Scientist: What makes this site a hard chemical problem? The target is an HMA domain-containing protein from Bacteroidota. Its surface here crowds acids (D43, D46, D48, E54, E76, D79) around a small greasy strip (V11, V13, V50, L77), with a few bases (R15, K39, R52) mixed in. A binder has to answer the charge and still bury something.

Target sequence: MSHHVYKEEYVLVFRTNVKNKRHVKSISPLLDGHTSIIKWNIDLGDIDNVLRIEATQPECAPVIALLQQAGYACEELTD

The binder is a nanobody, numbered sequentially along its chain rather than by an antibody scheme. Its three variable loops are CDR1, CDR2 and CDR3.

Starting binder: QVQLQESGGGLVQAGGSLRLSCAASGNIKGLYRIGWYRQAPGKEREFVAAIRRSGRTQYADSVKGRFTISRDNAKNTVYLQMNSLKPEDTAVYYCASGGFEYWGQGTQVTVSS

Here is the predicted structure of the unmutated complex.
Amino acid sequence: MSHHVYKEEYVLVFRTNVKNKRHVKSISPLLDGHTSIIKWNIDLGDIDNVLRIEATQPECAPVIALLQQAGYACEELTD
Amino acid sequence: QVQLQESGGGLVQAGGSLRLSCAASGNIKGLYRIGWYRQAPGKEREFVAAIRRSGRTQYADSVKGRFTISRDNAKNTVYLQMNSLKPEDTAVYYCASGGFEYWGQGTQVTVSS
Repeated sequence: MSHHVYKEEYVLVFRTNVKNKRHVKSISPLLDGHTSIIKWNIDLGDIDNVLRIEATQPECAPVIALLQQAGYACEELTD
Repeated sequence: QVQLQESGGGLVQAGGSLRLSCAASGNIKGLYRIGWYRQAPGKEREFVAAIRRSGRTQYADSVKGRFTISRDNAKNTVYLQMNSLKPEDTAVYYCASGGFEYWGQGTQVTVSS
């Protein structure tokens, strides 16, 4: 049996301009296909359209680049 | 994992006051907003008030001027001060994270006339 001792879950949150379900559908394959993203959601009711990510890596830059390449604004939410 | 726990509900006469608490524990780094929602029997759950980590607040029109949401960052607790209560405020009150990933169990508020 392999012994699983991972403690590498990071929560990353971003302000975005992903504003509706159609936008969510367009980015969903990109986020679902990213090996470092465990799960994600977008709070469309929030004024900042918050993208919340649970990831295996702590860096925000890859997520920002992914959304920007899809045509959306994305920046780390530091409030 | 985040746990949210409400407290402070009860029975109060119209015109009275109650203070609800929502204590957050666990990995709370991603909790950018905590909100209060209420559900009366036979009705859909409705938004009441929310507060962001920055302290910025939002209120439903039906409670503006009567309810105040606040937070104590040291205790990771959000409060809902409910003044001038009306029978139509009777409901189960829930706190929830901004993306609705986590919900409390609810606390009953009953306002008698």

Colleague: Structures and binding effects alike are computed, taken from a structure prediction model's scoring of the interface, not measured. The model also can't place this starting binder reliably, so its contacts are unknown. It serves as the first parent.

Scientist: Begin with Y32G+Y102G. That strips the aromatic side chains from Y32 in CDR1 and Y102 in CDR3. What happens?

Colleague: Predicted binding is reduced, so the parent stays. The variant has no dependable placement either, so there are no contacts to compare. Losing two aromatic rings probably leaves less to bury, but the pair can't be separated.

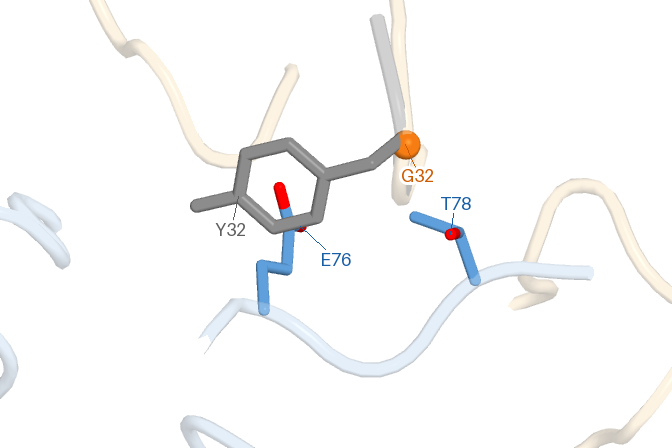
Close-up of Y32G, with the old side chain gray, the new one orange and target residues E76 and T78 blue; the old binder is laid onto the new pose. These views use one predicted model apiece and draw its polar contacts as dashes; the text follows the consensus of the predictions, so the two can differ.

Scientist: What if position 32 stays greasy but loses its ring? Take Y32V+S54H, the second replacement being in CDR2. The parent's contacts at both are still unknown.

Colleague: The predicted effect is negative, and the parent is kept. The placement remains unreliable. Valine is much smaller than tyrosine and has no hydroxyl, which may matter, though H54 could equally be to blame.

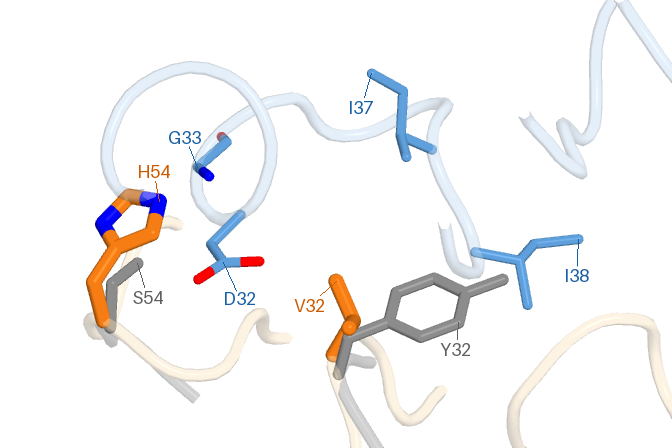
Close-up of Y32V and S54H with target residues D32, G33, I37 and I38, the old binder laid onto the new pose.

Scientist: Leucine is bulkier than valine. Consider Y32L+R56K, where the CDR2 replacement keeps its positive charge. Again, we don't know what the old residues touch.

Colleague: Predicted binding is reduced here too, and the parent doesn't change. No trustworthy contacts emerge. Since R56K preserves charge, the lost aromatic ring is the likelier cause, but that is only an inference.

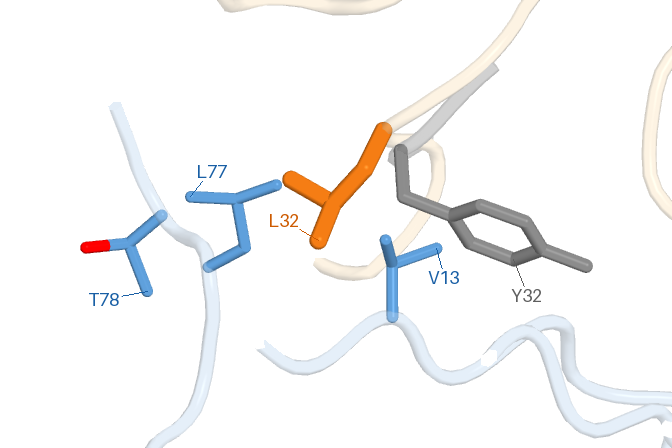
Close-up of Y32L with target residues V13, L77 and T78, the old binder laid onto the new pose.

Scientist: And a small polar residue, in Y32T+E101Q? E101 is an acid in CDR3, and the replacement makes it neutral. Neither old residue has a known contact.

Colleague: That variant also comes out below the parent, which stays in place. With no firm pose, the reason is open: threonine gives up the ring and glutamine gives up a negative charge, and either could hurt.

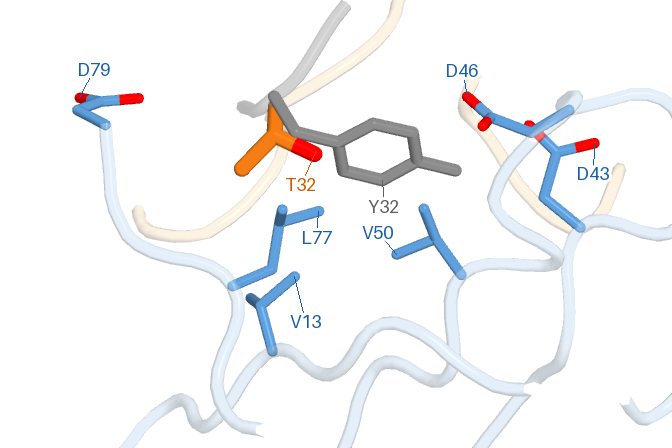
Close-up of Y32T with target residues V13, D43, D46, V50, L77 and D79.

Scientist: Now a single replacement, R53N in CDR2. It trades a positive side chain, contacts unknown, for a shorter neutral one.

Colleague: Predicted binding is essentially unchanged, and the parent is retained. N53 only grazes the target's D79. Perhaps the charge at 53 contributes little, since removing it costs nothing visible.

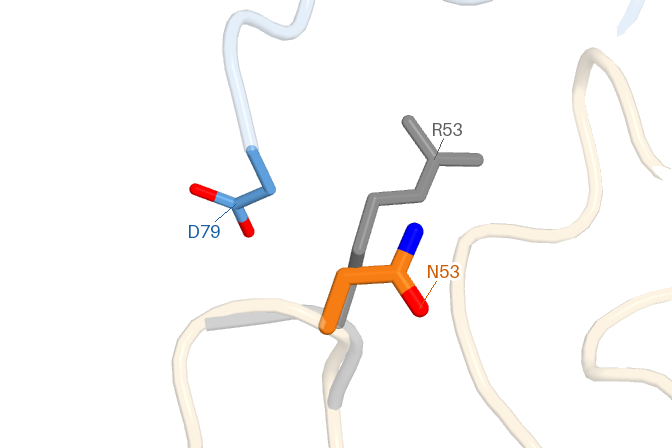
Close-up of R53N with target residue D79.

Scientist: Does histidine behave the same way there? The variant is R53H+G98L, which also puts a bulky side chain on a CDR3 glycine. The old contacts are unresolved.

Colleague: The predicted effect is negative, so neither replacement is carried forward. The model doesn't settle on a pose. As R53N is neutral in effect, the added bulk at 98 is a reasonable suspect, but not a proven one.

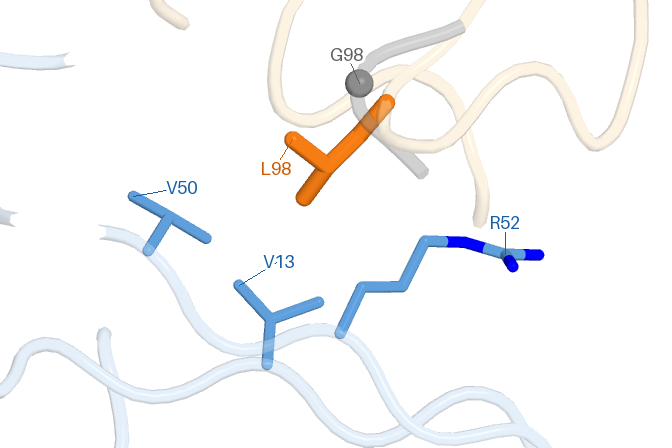
Close-up of G98L with target residues V13, V50 and R52, the old binder laid onto the new pose.

Scientist: Try a broader change in charge: K29D+R56G+Y102R, one replacement in each variable loop. What the parent's residues touch is still unknown.

Colleague: Predicted binding drops, and the parent holds. There is no reliable pose to read. D29 puts a negative charge where a positive one was, a poor match for an acidic surface, yet three changes at once leave the cause uncertain.

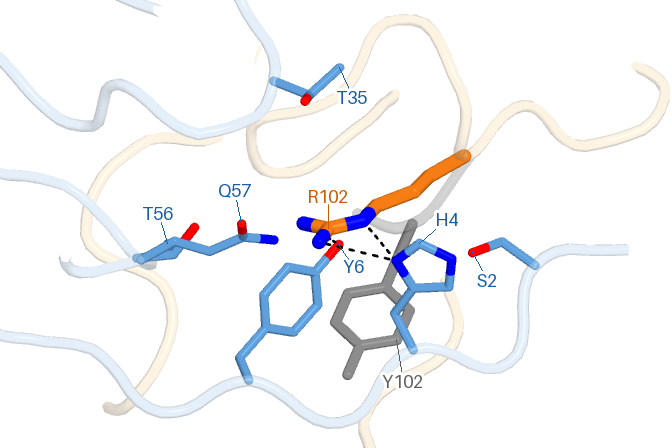
Close-up of Y102R with target residues S2, H4, Y6, T35, T56 and Q57, the old binder laid onto the new pose.

Scientist: Then R53D+R56Q, both in CDR2. Together they swap two positive charges for one negative and one neutral side chain, again without known starting contacts.

Colleague: This variant is predicted to bind less well, and the parent remains. Its placement is unreliable. Repulsion between D53 and the target's acids would fit the result, though Q56 may share in it.

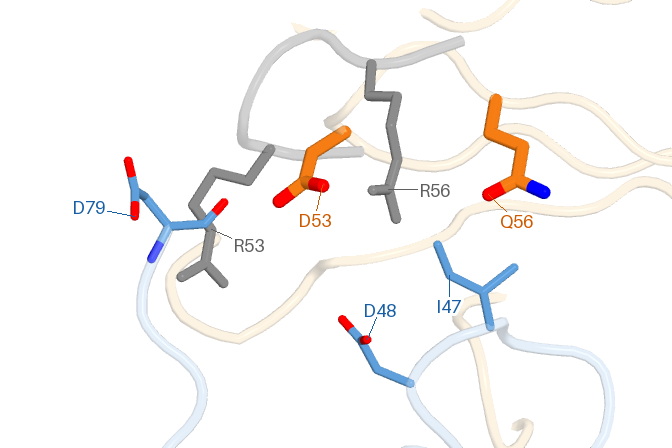
Close-up of R53D and R56Q with target residues I47, D48 and D79.

Scientist: Next, G30M+R33K+R56L. CDR1 gains a long greasy side chain at 30 and keeps a base at 33, while CDR2 trades a charge for a greasy residue. The old contacts are unknown.

Colleague: Predicted binding is improved, and all three replacements enter the new parent. The interface can now be read. M30 lies against the target's V11, R52 and E54, and K33 forms salt bridges with D43 and D46. L56 makes no steady contact. Greasy contact plus paired charge suits this mixed surface, but the three can't be ranked.

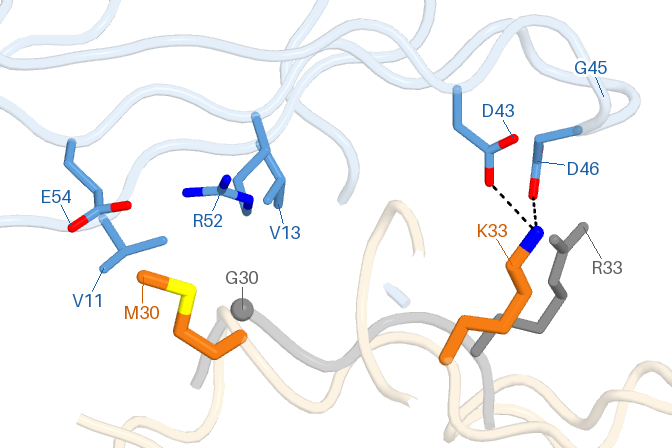
Close-up of R33K and G30M with target residues V11, V13, D43, G45, D46, R52 and E54.

Scientist: So contacts can be compared from here on. In M30L+Y32N, M30 starts with the contacts you describe. What does Y32 touch in the parent?

Colleague: It rests against the target's V13, V50 and L77. The variant's predicted binding is strongly reduced, and the parent stays. Both sets of contacts lose their reliable placement. Leucine is still greasy, whereas asparagine is small and polar among greasy neighbors, so N32 looks the more costly, though that isn't isolated.

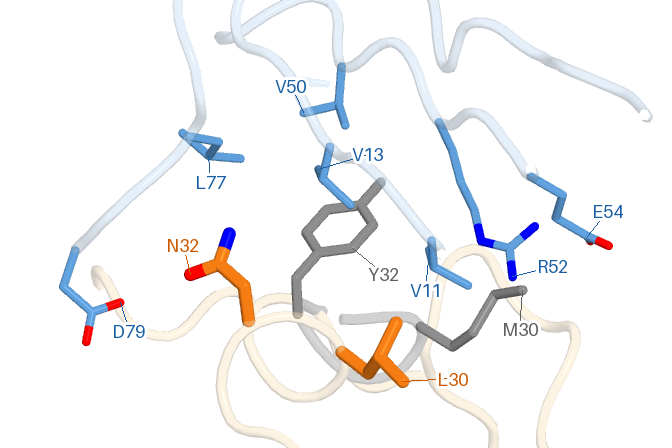
Close-up of Y32N and M30L with target residues V11, V13, V50, R52, E54, L77 and D79.

Scientist: What about R52H+G99K+E101K? It touches CDR2 once and CDR3 twice.

Colleague: In the parent, the binder's R52 has salt bridges to the target's D46, D48 and D79. G99 just brushes N41. E101 pairs with the target's own R52 but sits uncomfortably near E54, another acid. With the replacements, predicted binding falls sharply, the pose is lost, and the parent is kept. K101 would set a positive charge against the target's R52, and histidine is a weaker partner for acids than arginine. The shares can't be divided.

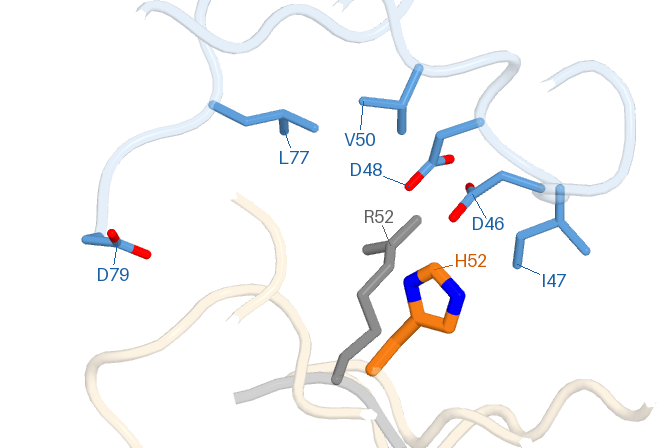
Close-up of R52H with target residues D46, I47, D48, V50, L77 and D79.

Scientist: A gentler one: N27T, alone, in CDR1. N27 lies against the target's V11.

Colleague: Predicted binding is reduced, and N27 stays in the parent. The V11 contact is no longer reliably placed. The contacts don't explain why, since threonine should sit acceptably beside a valine.

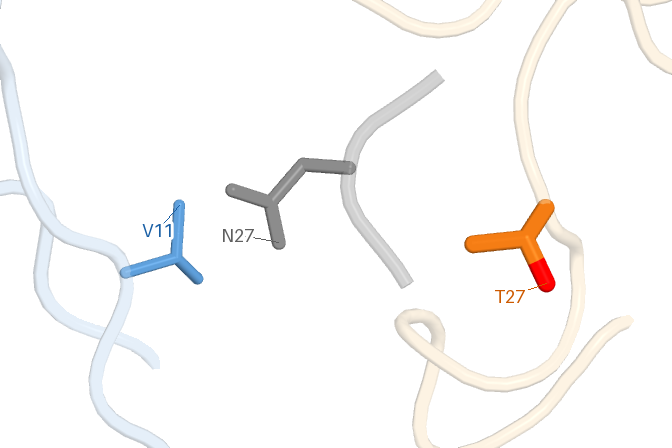
Close-up of N27T with target residue V11, the variant laid onto the earlier design's pose.

Scientist: And E101D, also alone? It keeps the negative charge that pairs with the target's R52, on a shorter side chain.

Colleague: The predicted effect is positive, so D101 joins the parent. It keeps the salt bridge to the target's R52 and adds one to K39, while staying near E54. Elsewhere, K29 now lies against V13, the backbone of G98 hydrogen-bonds to the target's R52, and Y102 hydrogen-bonds to K39. The shorter acid probably fits better between the two bases.

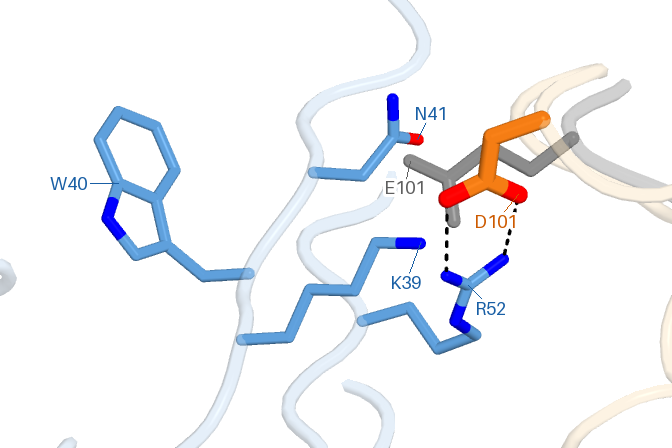
Close-up of E101D with target residues K39, W40, N41 and R52.

Scientist: Is arginine as good as lysine at 33? K33R is a single replacement, and K33 bridges D43 and D46.

Colleague: Predicted binding is strongly reduced, and the parent keeps K33. Yet R33 holds both salt bridges and even lies closer against D46. The one listed loss is Y102's hydrogen bond to K39, which seems too little to account for so large a drop.

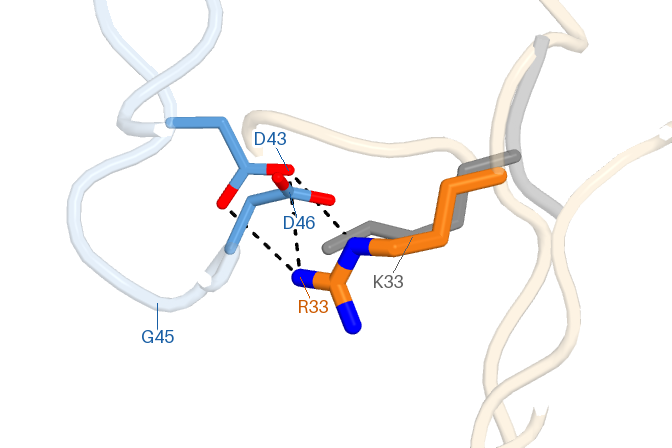
Close-up of K33R with target residues D43, G45 and D46.

Scientist: Then G99L+F100L+Y102R, all in CDR3. What do those three do in the parent?

Colleague: The backbone of G99 hydrogen-bonds to the target's N41, F100 skims D43, and Y102 hydrogen-bonds to K39 and E54. The variant suffers a large predicted loss, so the parent is unchanged, and none of those contacts is dependably kept. Bulk at 99 and a positive charge near K39 are both plausible culprits, with no way to choose.

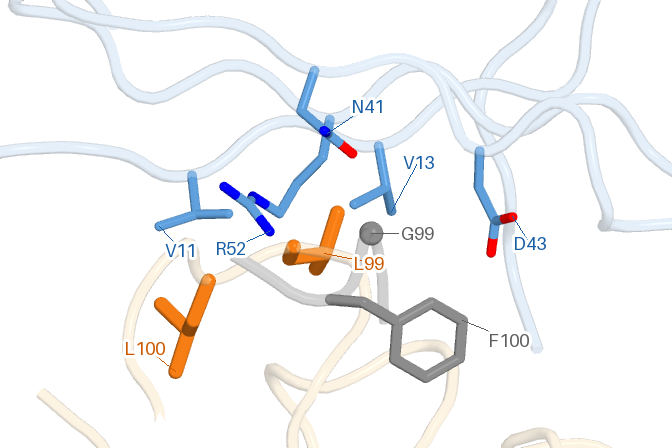
Close-up of G99L and F100L with target residues V11, V13, N41, D43 and R52, the variant laid onto the earlier design's pose.

Scientist: Consider L56R in CDR2, which restores the starting residue. L56 makes only slight contact with the target's I47.

Colleague: Predicted binding is about level with the parent, which keeps L56. R56 lies along I47 and forms a salt bridge with D48, so more contact brings no predicted gain. Perhaps this exposed pairing is worth little.

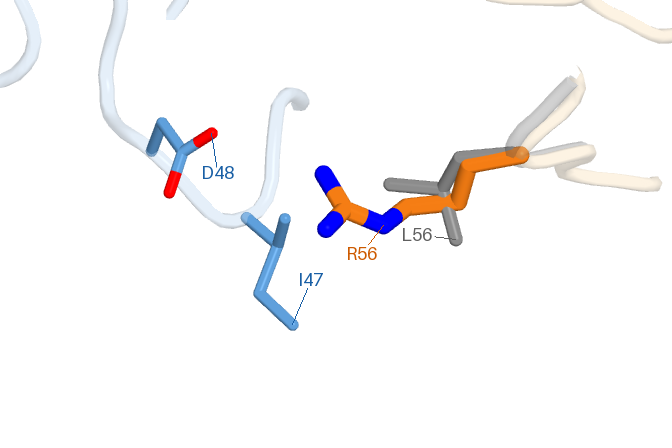
Close-up of L56R with target residues I47 and D48.

Scientist: Finally for position 33, pair the arginine with a smaller CDR3 neighbor: K33R+F100L. K33 still bridges D43 and D46, and F100 still skims D43.

Colleague: Predicted binding is improved, and both replacements enter the parent. R33 keeps the two salt bridges, lies against D46, and hydrogen-bonds through its side chain to the backbone of G45. L100 has no steady contact. Y32 now also rests on D43, and the binder's R52 on D46. In exchange, K29 loses a salt bridge to E76, and Y102 loses its hydrogen bonds to K39 and E54. As K33R alone does badly, the pairing matters; the smaller L100 may make room for arginine, though F100L alone is untested.

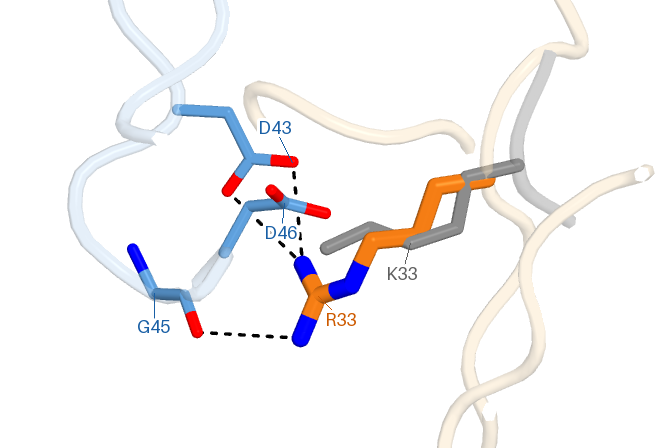
Close-up of K33R with target residues D43, G45 and D46.

Scientist: Which design is the overall best, then?

Colleague: This newest parent, predicted to bind far better than the start. It differs from the start by M30, L56, L100 and D101; position 33 is back to its original arginine.

Overall best design: QVQLQESGGGLVQAGGSLRLSCAASGNIKMLYRIGWYRQAPGKEREFVAAIRRSGLTQYADSVKGRFTISRDNAKNTVYLQMNSLKPEDTAVYYCASGGLDYWGQGTQVTVSS

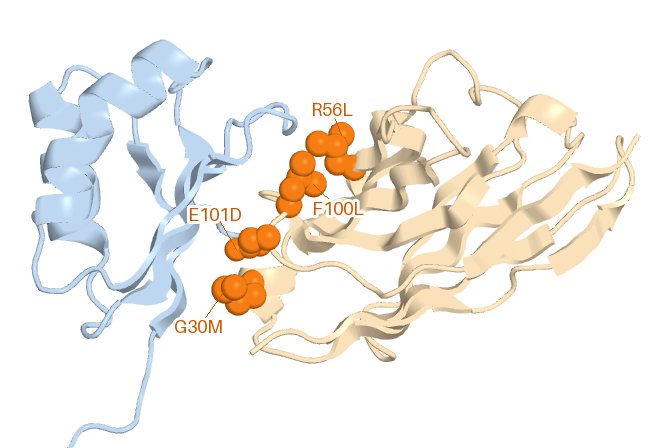
The whole final complex, target pale blue and binder pale orange, with side chains that differ from the start as orange spheres.

Scientist: So what does this target want from a binder?

Colleague: The predictions favor greasy contact ringed by well-placed charge. In CDR1, position 32 wants tyrosine, which reaches V50 and L77: glycine, valine, leucine, threonine and asparagine all do worse, though always alongside another replacement. M30 covers V11 beside it, and N27 is best left alone, for reasons the contacts don't show.

Bases should face the acids. The binder's R52 meets D46, D48 and D79, and its only tested replacement fails in company with others. Position 33 also wants a base, but whether lysine or arginine is better depends on its surroundings, apparently including residue 100.

Position 101 wants a short acid facing the target's R52. Aspartate over glutamate is the cleanest lesson, because it is tested alone. Glutamine and lysine there appear only in losing combinations.

Avoid bulk at G98 and G99, and avoid acids at 29 and 53, with the caution that these too are tested only in combinations. Positions 53 and 56 look more forgiving: R53N and L56R change little. Above all, don't count contacts. K33R keeps its salt bridges and still loses, and L56R gains one for nothing.